The starting design was a 63-residue minibinder, two helices joined by a loop, set against a thermonuclease family protein from Pseudomonadota. All structures and binding outcomes here were computational estimates, and none was measured.

The target sequence: MLTLVLALLGYYLSPYGPNAAEESPRKTTNVLSGSFYLAEVTRVADGDTITVRNRDGATHKIRMHAVDAPELKQAGGEQSKAWLVQQLMNKNVKIVVSNTDRYKRQVAKVILPVEGCEKRLCEGETDINLKAIEAGHAWWYREYARSQSSEDRVLYEAAEDLARNKRKGLWQQTAPQAPWQWRTEQRNQR

The starting binder: SRAEELFEAALPRYLAQVVSDVMESGNPGNWSPRTLRNMVKLAVVRARQEARRELRREAERRR

Predicted complex (target, then binder):
Amino acid sequence: MLTLVLALLGYYLSPYGPNAAEESPRKTTNVLSGSFYLAEVTRVADGDTITVRNRDGATHKIRMHAVDAPELKQAGGEQSKAWLVQQLMNKNVKIVVSNTDRYKRQVAKVILPVEGCEKRLCEGETDINLKAIEAGHAWWYREYARSQSSEDRVLYEAAEDLARNKRKGLWQQTAPQAPWQWRTEQRNQR
Amino acid sequence: SRAEELFEAALPRYLAQVVSDVMESGNPGNWSPRTLRNMVKLAVVRARQEARRELRREAERRR
Repeated sequence: MLTLVLALLGYYLSPYGPNAAEESPRKTTNVLSGSFYLAEVTRVADGDTITVRNRDGATHKIRMHAVDAPELKQAGGEQSKAWLVQQLMNKNVKIVVSNTDRYKRQVAKVILPVEGCEKRLCEGETDINLKAIEAGHAWWYREYARSQSSEDRVLYEAAEDLARNKRKGLWQQTAPQAPWQWRTEQRNQR
Repeated sequence: SRAEELFEAALPRYLAQVVSDVMESGNPGNWSPRTLRNMVKLAVVRARQEARRELRREAERRR
């Protein structure tokens, strides 16, 4: 195990490895603010869907991007909802919208802000979508991952692998069923 | 570059955390080669995030 880690370390630290073309200076010089809005969480519908109210009083239904929580009737669904309530209910959040789906939900990353970072996206703020995976309350939803940054795809994939190996939340079940598989099975039963 | 220096300074700590996580899992034999590669990729991403934070702090200190 240590030998494998050291070999991969050598590869990733190499000037010719996958990070040789990294353009960190461009990111430093070009993008200092992401598009987001502040809102209060007024409802948690399930483990990956919330309602927020922005400062203008408008409400938006949020589908958490790139994650899929168990359905409420599925094993683990009530636990995922309760966890999300504990994290978000009545809290102010930043909503980073990726798109609006055909059900008029904003597909978005939900961020718990840190004091002093209300006007920008700061490094170190809590990505709740990622935290849900880390806690074993949602799956990384690979079908939605195409629009994620390469960095977020790495983070979300690793978070799921780690949650599974540490048997967090839903990973304590003997044979956890992915929600997209559960939904297909329910449709086939009618 | 300064970004590379900061990254290389941060990376060992995050790789040590991967080793720690594997050793603390209670069943390290269940970690597949794919999962181990993903943990190393995670360490690289975390080190780059830290490098970006420090680079930004250095820029703010010079303003």

The binder's second helix made most of the contacts. Its M39, L42 and V45 lay along a helical patch formed by target V154, L155 and A158, while its arginines paired with surrounding acids. From the first helix, binder D21 reached target K166, and W31 in the loop rested on target L162 and N165.

## Variant 1: R48N/R52Q

Binder R48 grazed target N19, and R52 formed salt bridges with target E123 and E151. With R48N/R52Q, predicted affinity was lower, so the start remained the current lead. In a shifted pose, N48 hydrogen-bonded to target Y16 and E123, while Q52 merely leaned on E123. Losing the charge pairs probably hurt, though neither mutation was tested alone.

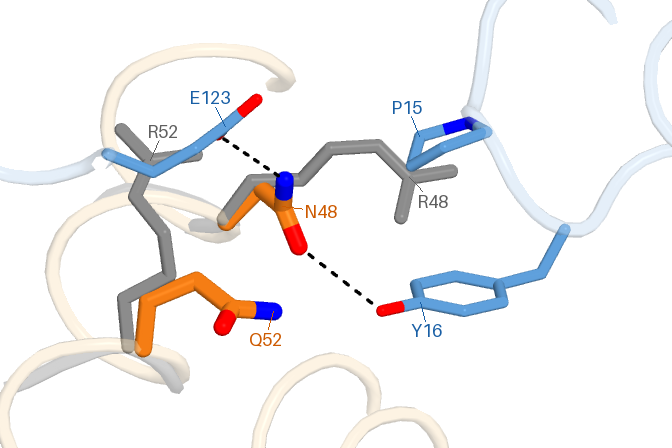
R48N/R52Q near target P15, Y16 and E123, with the old binder overlaid on the new pose, old side chains gray, new ones orange and target residues blue. In every panel, a dashed line is a polar contact in that particular model; some don't hold up in repeat predictions, and the text doesn't count them.

## Variant 2: L36S/R48K

Binder L36 touched target M1, and R48 lay at the fringe near target N19. L36S/R48K was superior by the score and became the current lead. Both new side chains made only faint contacts, but the binder resettled, bringing D21 against target L162 and R46 against target L155. The benefit may have come from that repositioning.

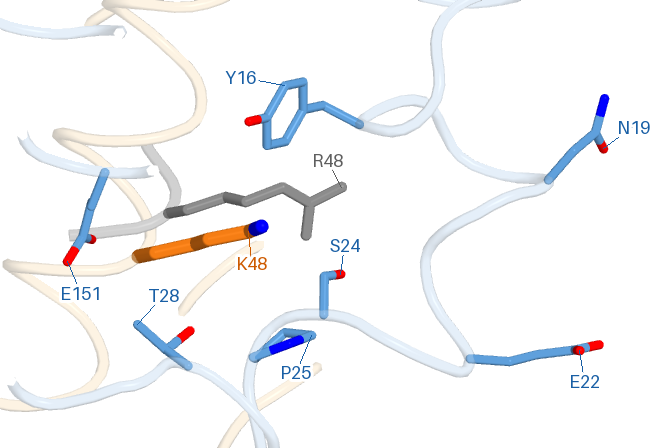
R48K with target Y16, N19, P25 and E151.

## Variant 3: M39I/K41W

Binder M39 covered target A158 and L162, while K41 skimmed target V154. Predicted affinity was far lower for M39I/K41W, which was dropped. The complex could not be modelled reliably, leaving no contacts to interpret. A beta-branched isoleucine in a helix or a bulky tryptophan could each have spoiled the fit.

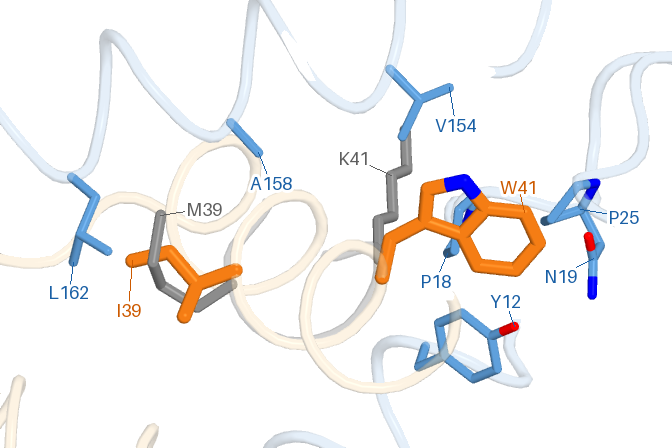
M39I/K41W with target V154, A158 and L162.

## Variant 4: R46H

Binder R46 paired with target E134 and lay against L155. R46H proved inferior by the score. Histidine lost the salt bridge and scarcely reached L155, and binder D21 also let go of target L162 and K166. The site seemed to need arginine's reach and charge, which a shorter, mostly neutral ring could not supply.

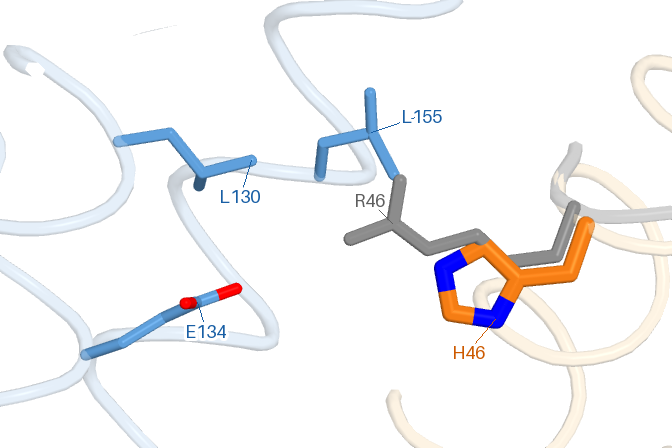
R46H with target L130, E134 and L155.

## Variant 5: L42A

Binder L42 pressed against target A158. Trimming it with L42A gave higher predicted affinity, and the mutation was carried forward. Alanine only brushed target V154, L155 and A158, but binder K41 now settled onto V154. Leucine had probably been too bulky where the two helices met.

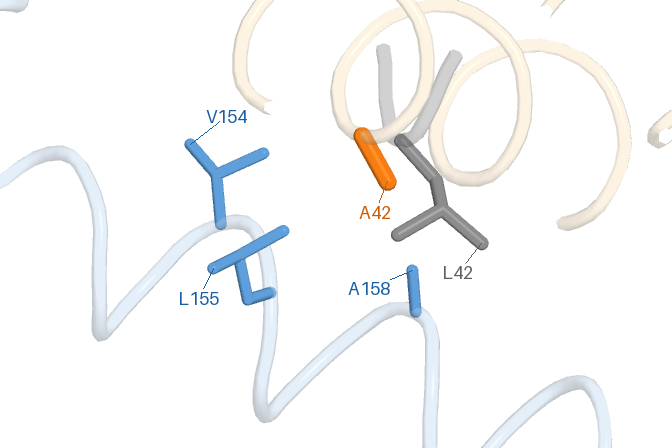
L42A with target V154, L155 and A158.

## Variant 6: R53Y

Binder R53 rested on E123 in a target loop. R53Y left predicted affinity essentially unchanged and was not kept. Tyrosine touched both C122 and E123 of the target, suggesting that contact with this loop did not require a positive charge here.

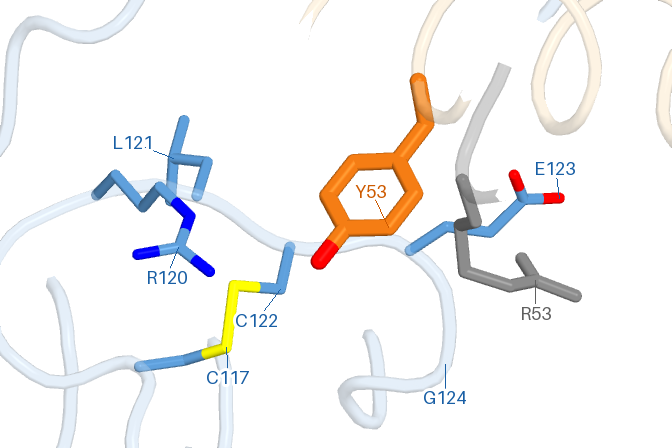
R53Y with target C122, E123 and G124.

## Variant 7: N38L/V44S

Binder N38 hydrogen-bonded to target E157 and D161, whereas V44 had no consistent partner in the current lead. By the score, N38L/V44S was a tie, and the lead stood. L38 lay across target E157, A158 and D161, and S44 grazed target Y11. Added packing may have offset the lost hydrogen bonds.

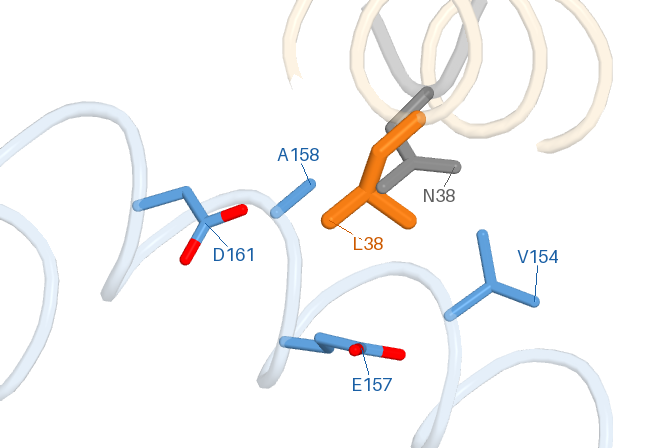
N38L with target V154, E157, A158 and D161.

## Variant 8: R34G

Binder R34 bridged to target E157 and D161 but also sat near the target's positive R142. Predicted affinity held level with R34G, which was set aside. Glycine made no lasting contact, and binder N38 lost its hydrogen bond to E157. Perhaps repulsion from R142 had cancelled much of the salt bridges' value.

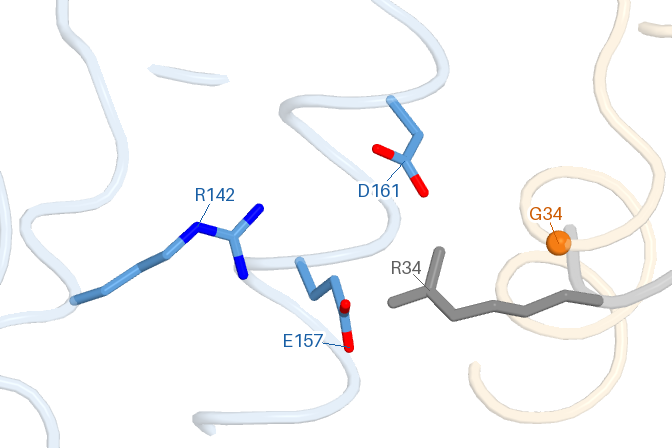
R34G with target R142, E157 and D161.

## Variant 9: S36L/M39L

Binder S36 now touched target L4, and M39 still covered target A158 and L162. S36L/M39L was superior by the score and took over as the current lead. The binder moved, leaving the restored L36 without a regular partner, while L39 kept both of methionine's contacts. A less flexible, helix-favoring leucine plausibly suited that hydrophobic patch, although the two mutations were not separated.

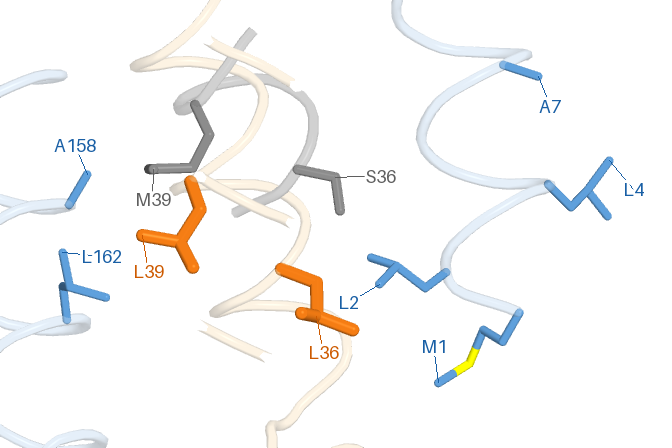
S36L/M39L with target L4, A7, A158 and L162.

## Variant 10: Q49M/R56E

Binder Q49 hydrogen-bonded to target E151, and R56 lay against the like-charged target R120. Q49M/R56E was neither superior nor inferior by the score, so the lead stayed. In an altered pose, M49 met target L155, E56 disengaged, and binder E60 paired with R120. Binder E50 also approached the negative target E123, so gains and losses may have balanced.

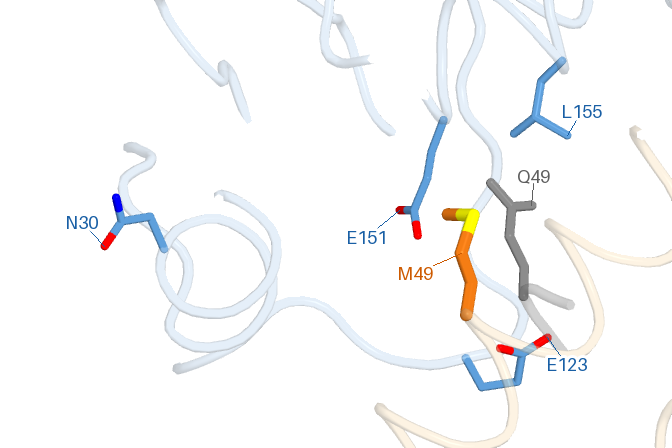
Q49M with target E123, E151 and L155.

## Variant 11: D21E/V40Y

Binder D21 touched target L162 and formed a salt bridge with K166, while V40 hardly reached target L6. Predicted affinity for D21E/V40Y was comparable to the lead's, and neither mutation was retained. E21 preserved the bridge as the binder moved, suggesting that either acid could serve. Y40 found target L13, but binder L39 slipped off target A158.

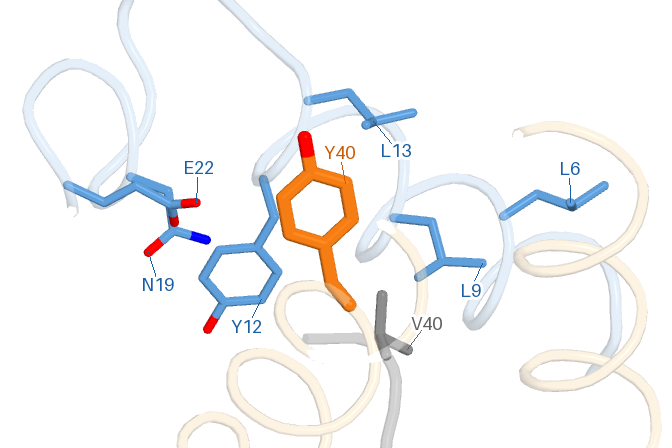
V40Y with target L6, L9, Y12 and L13.

## Variant 12: E4I/R53K

Binder E4 had no stable partner, and R53 lay on target E123 and G124. E4I/R53K came out even by the score, leaving the lead in place. The pose changed, I4 stayed unengaged, and K53 retained E123 alone. As with tyrosine, position 53 appeared tolerant.

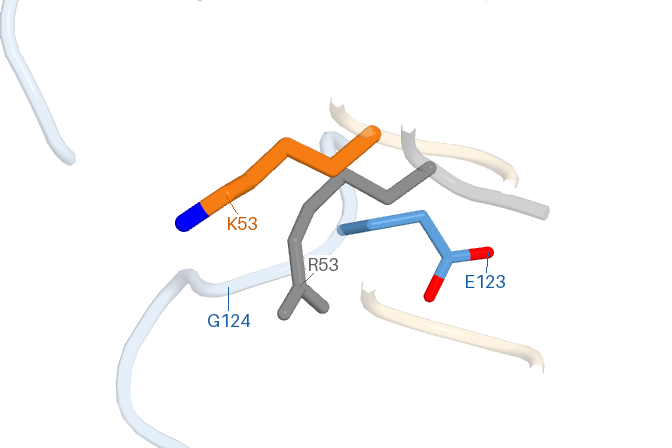
R53K with target E123 and G124.

## Variant 13: V19L

Binder V19, in the first helix, made no persistent contact. V19L brought no appreciable change in predicted affinity and was not adopted. With the binder repositioned, leucine reached target L2, but touching this end of the target chain seemed to be worth little.

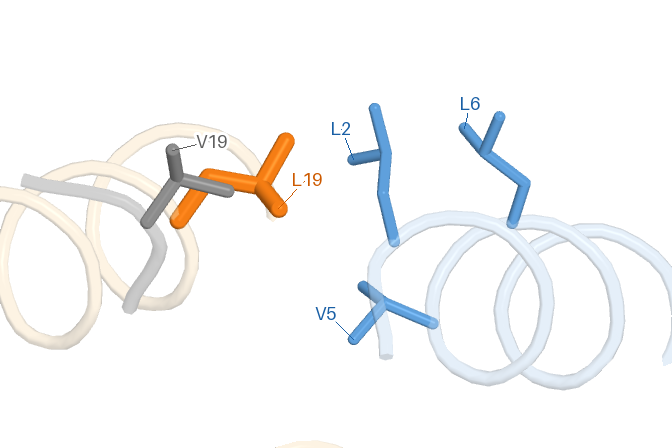
V19L with target L2, V5 and L6.

## Variant 14: E5R/Y14L

Neither E5 nor Y14 in the binder's first helix engaged the target consistently. E5R/Y14L matched the current lead by the score without replacing it. The new residues were equally detached, which probably explained the tie, although a change of pose brought binder V19 to target V5 and binder E60 to target R120.

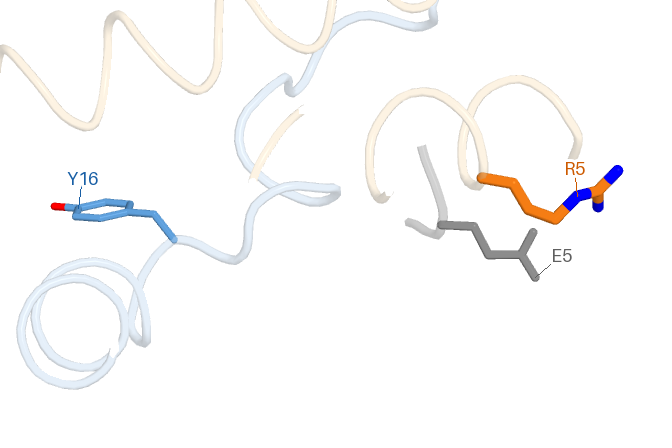
E5R with target Y16.

## Variant 15: R56E

Binder R56, which sat against target R120, was next reversed in charge on its own. Predicted affinity with R56E was about the same, and the lead was kept. The binder shifted, E56 found no partner, and binder E60 again bridged to R120. Trading repulsion for attraction achieved little, possibly because water screened the charges at this loop.

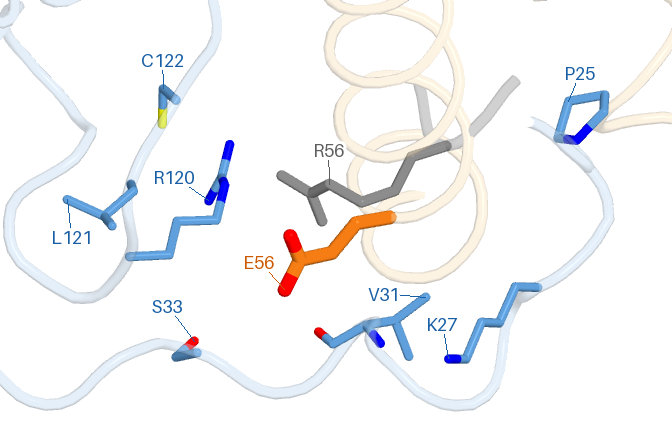
R56E with target R120, L121 and C122.

## Variant 16: D21K/L36A

Binder D21 held its salt bridge to target K166 beside L162, while L36 had no settled contact. D21K/L36A was inferior by the score and was discarded. In the new pose, K21 still touched L162 and made a backbone hydrogen bond with K166, but the salt bridge was gone. A36 skimmed target L4 and L8, and binder L39 lost target A158. Charge reversal was the likelier cause, though it was not isolated.

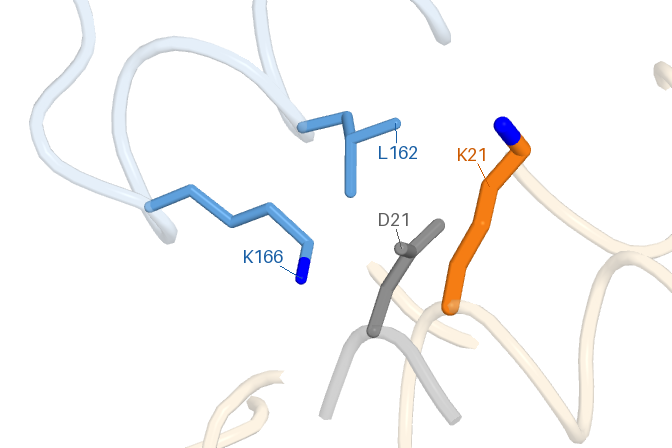
D21K with target L162 and K166.

## Variant 17: R63D

Binder R63, at the tip of the chain, had no regular contact with the target. R63D made no real difference to predicted affinity and was left out. Despite some movement of the binder, aspartate also stayed free, so charge here probably mattered little.

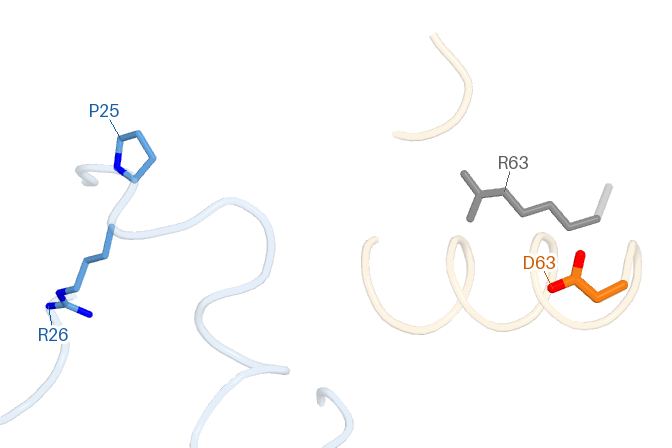
R63D with target P25 and R26.

## The final design and what the target favored

The best design overall was variant 9: SRAEELFEAALPRYLAQVVSDVMESGNPGNWSPRTLRNLVKAAVVRAKQEARRELRREAERRR

It carried M39L/L42A/R48K, with position 36 back at its original leucine. It was far superior to the start by the score, and its interface was predicted with confidence.

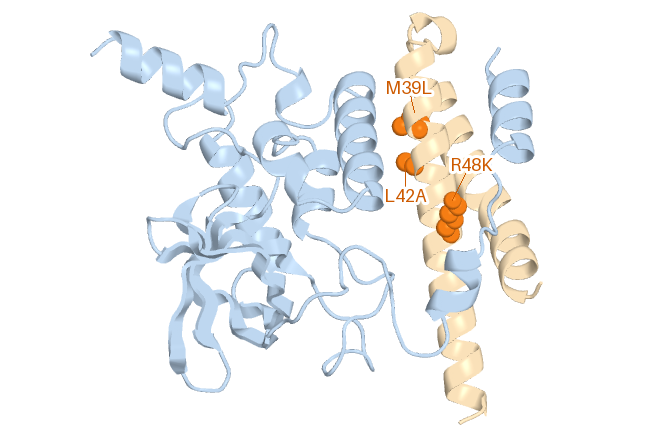
The final complex, with the target pale blue, the binder pale orange and side chains that differ from the start as orange spheres.

The predictions favored a binder helix fitted closely against target V154, L155, A158 and L162. That meant a small alanine at binder position 42, the only gain traced to a single mutation, flanked by L39, K41 and the unvaried V45. Binder W31, also never varied, covered target L162, N165 and K166. Leucine at 39 and lysine at 48 were each favored only as part of a pair.

Around this core, the predictions favored complementary charges: an acid at binder 21 for target K166, arginine at 46 for target E134, and probably arginine at 52 for target E123 and E151. Binder positions 34, 38, 49, 53 and 56 tolerated the substitutions tried, as did the chain ends. The changes to avoid, by these predictions, were added bulk at 42, the M39I/K41W combination, and mutations that removed the salt bridges at 21, 46 or 52.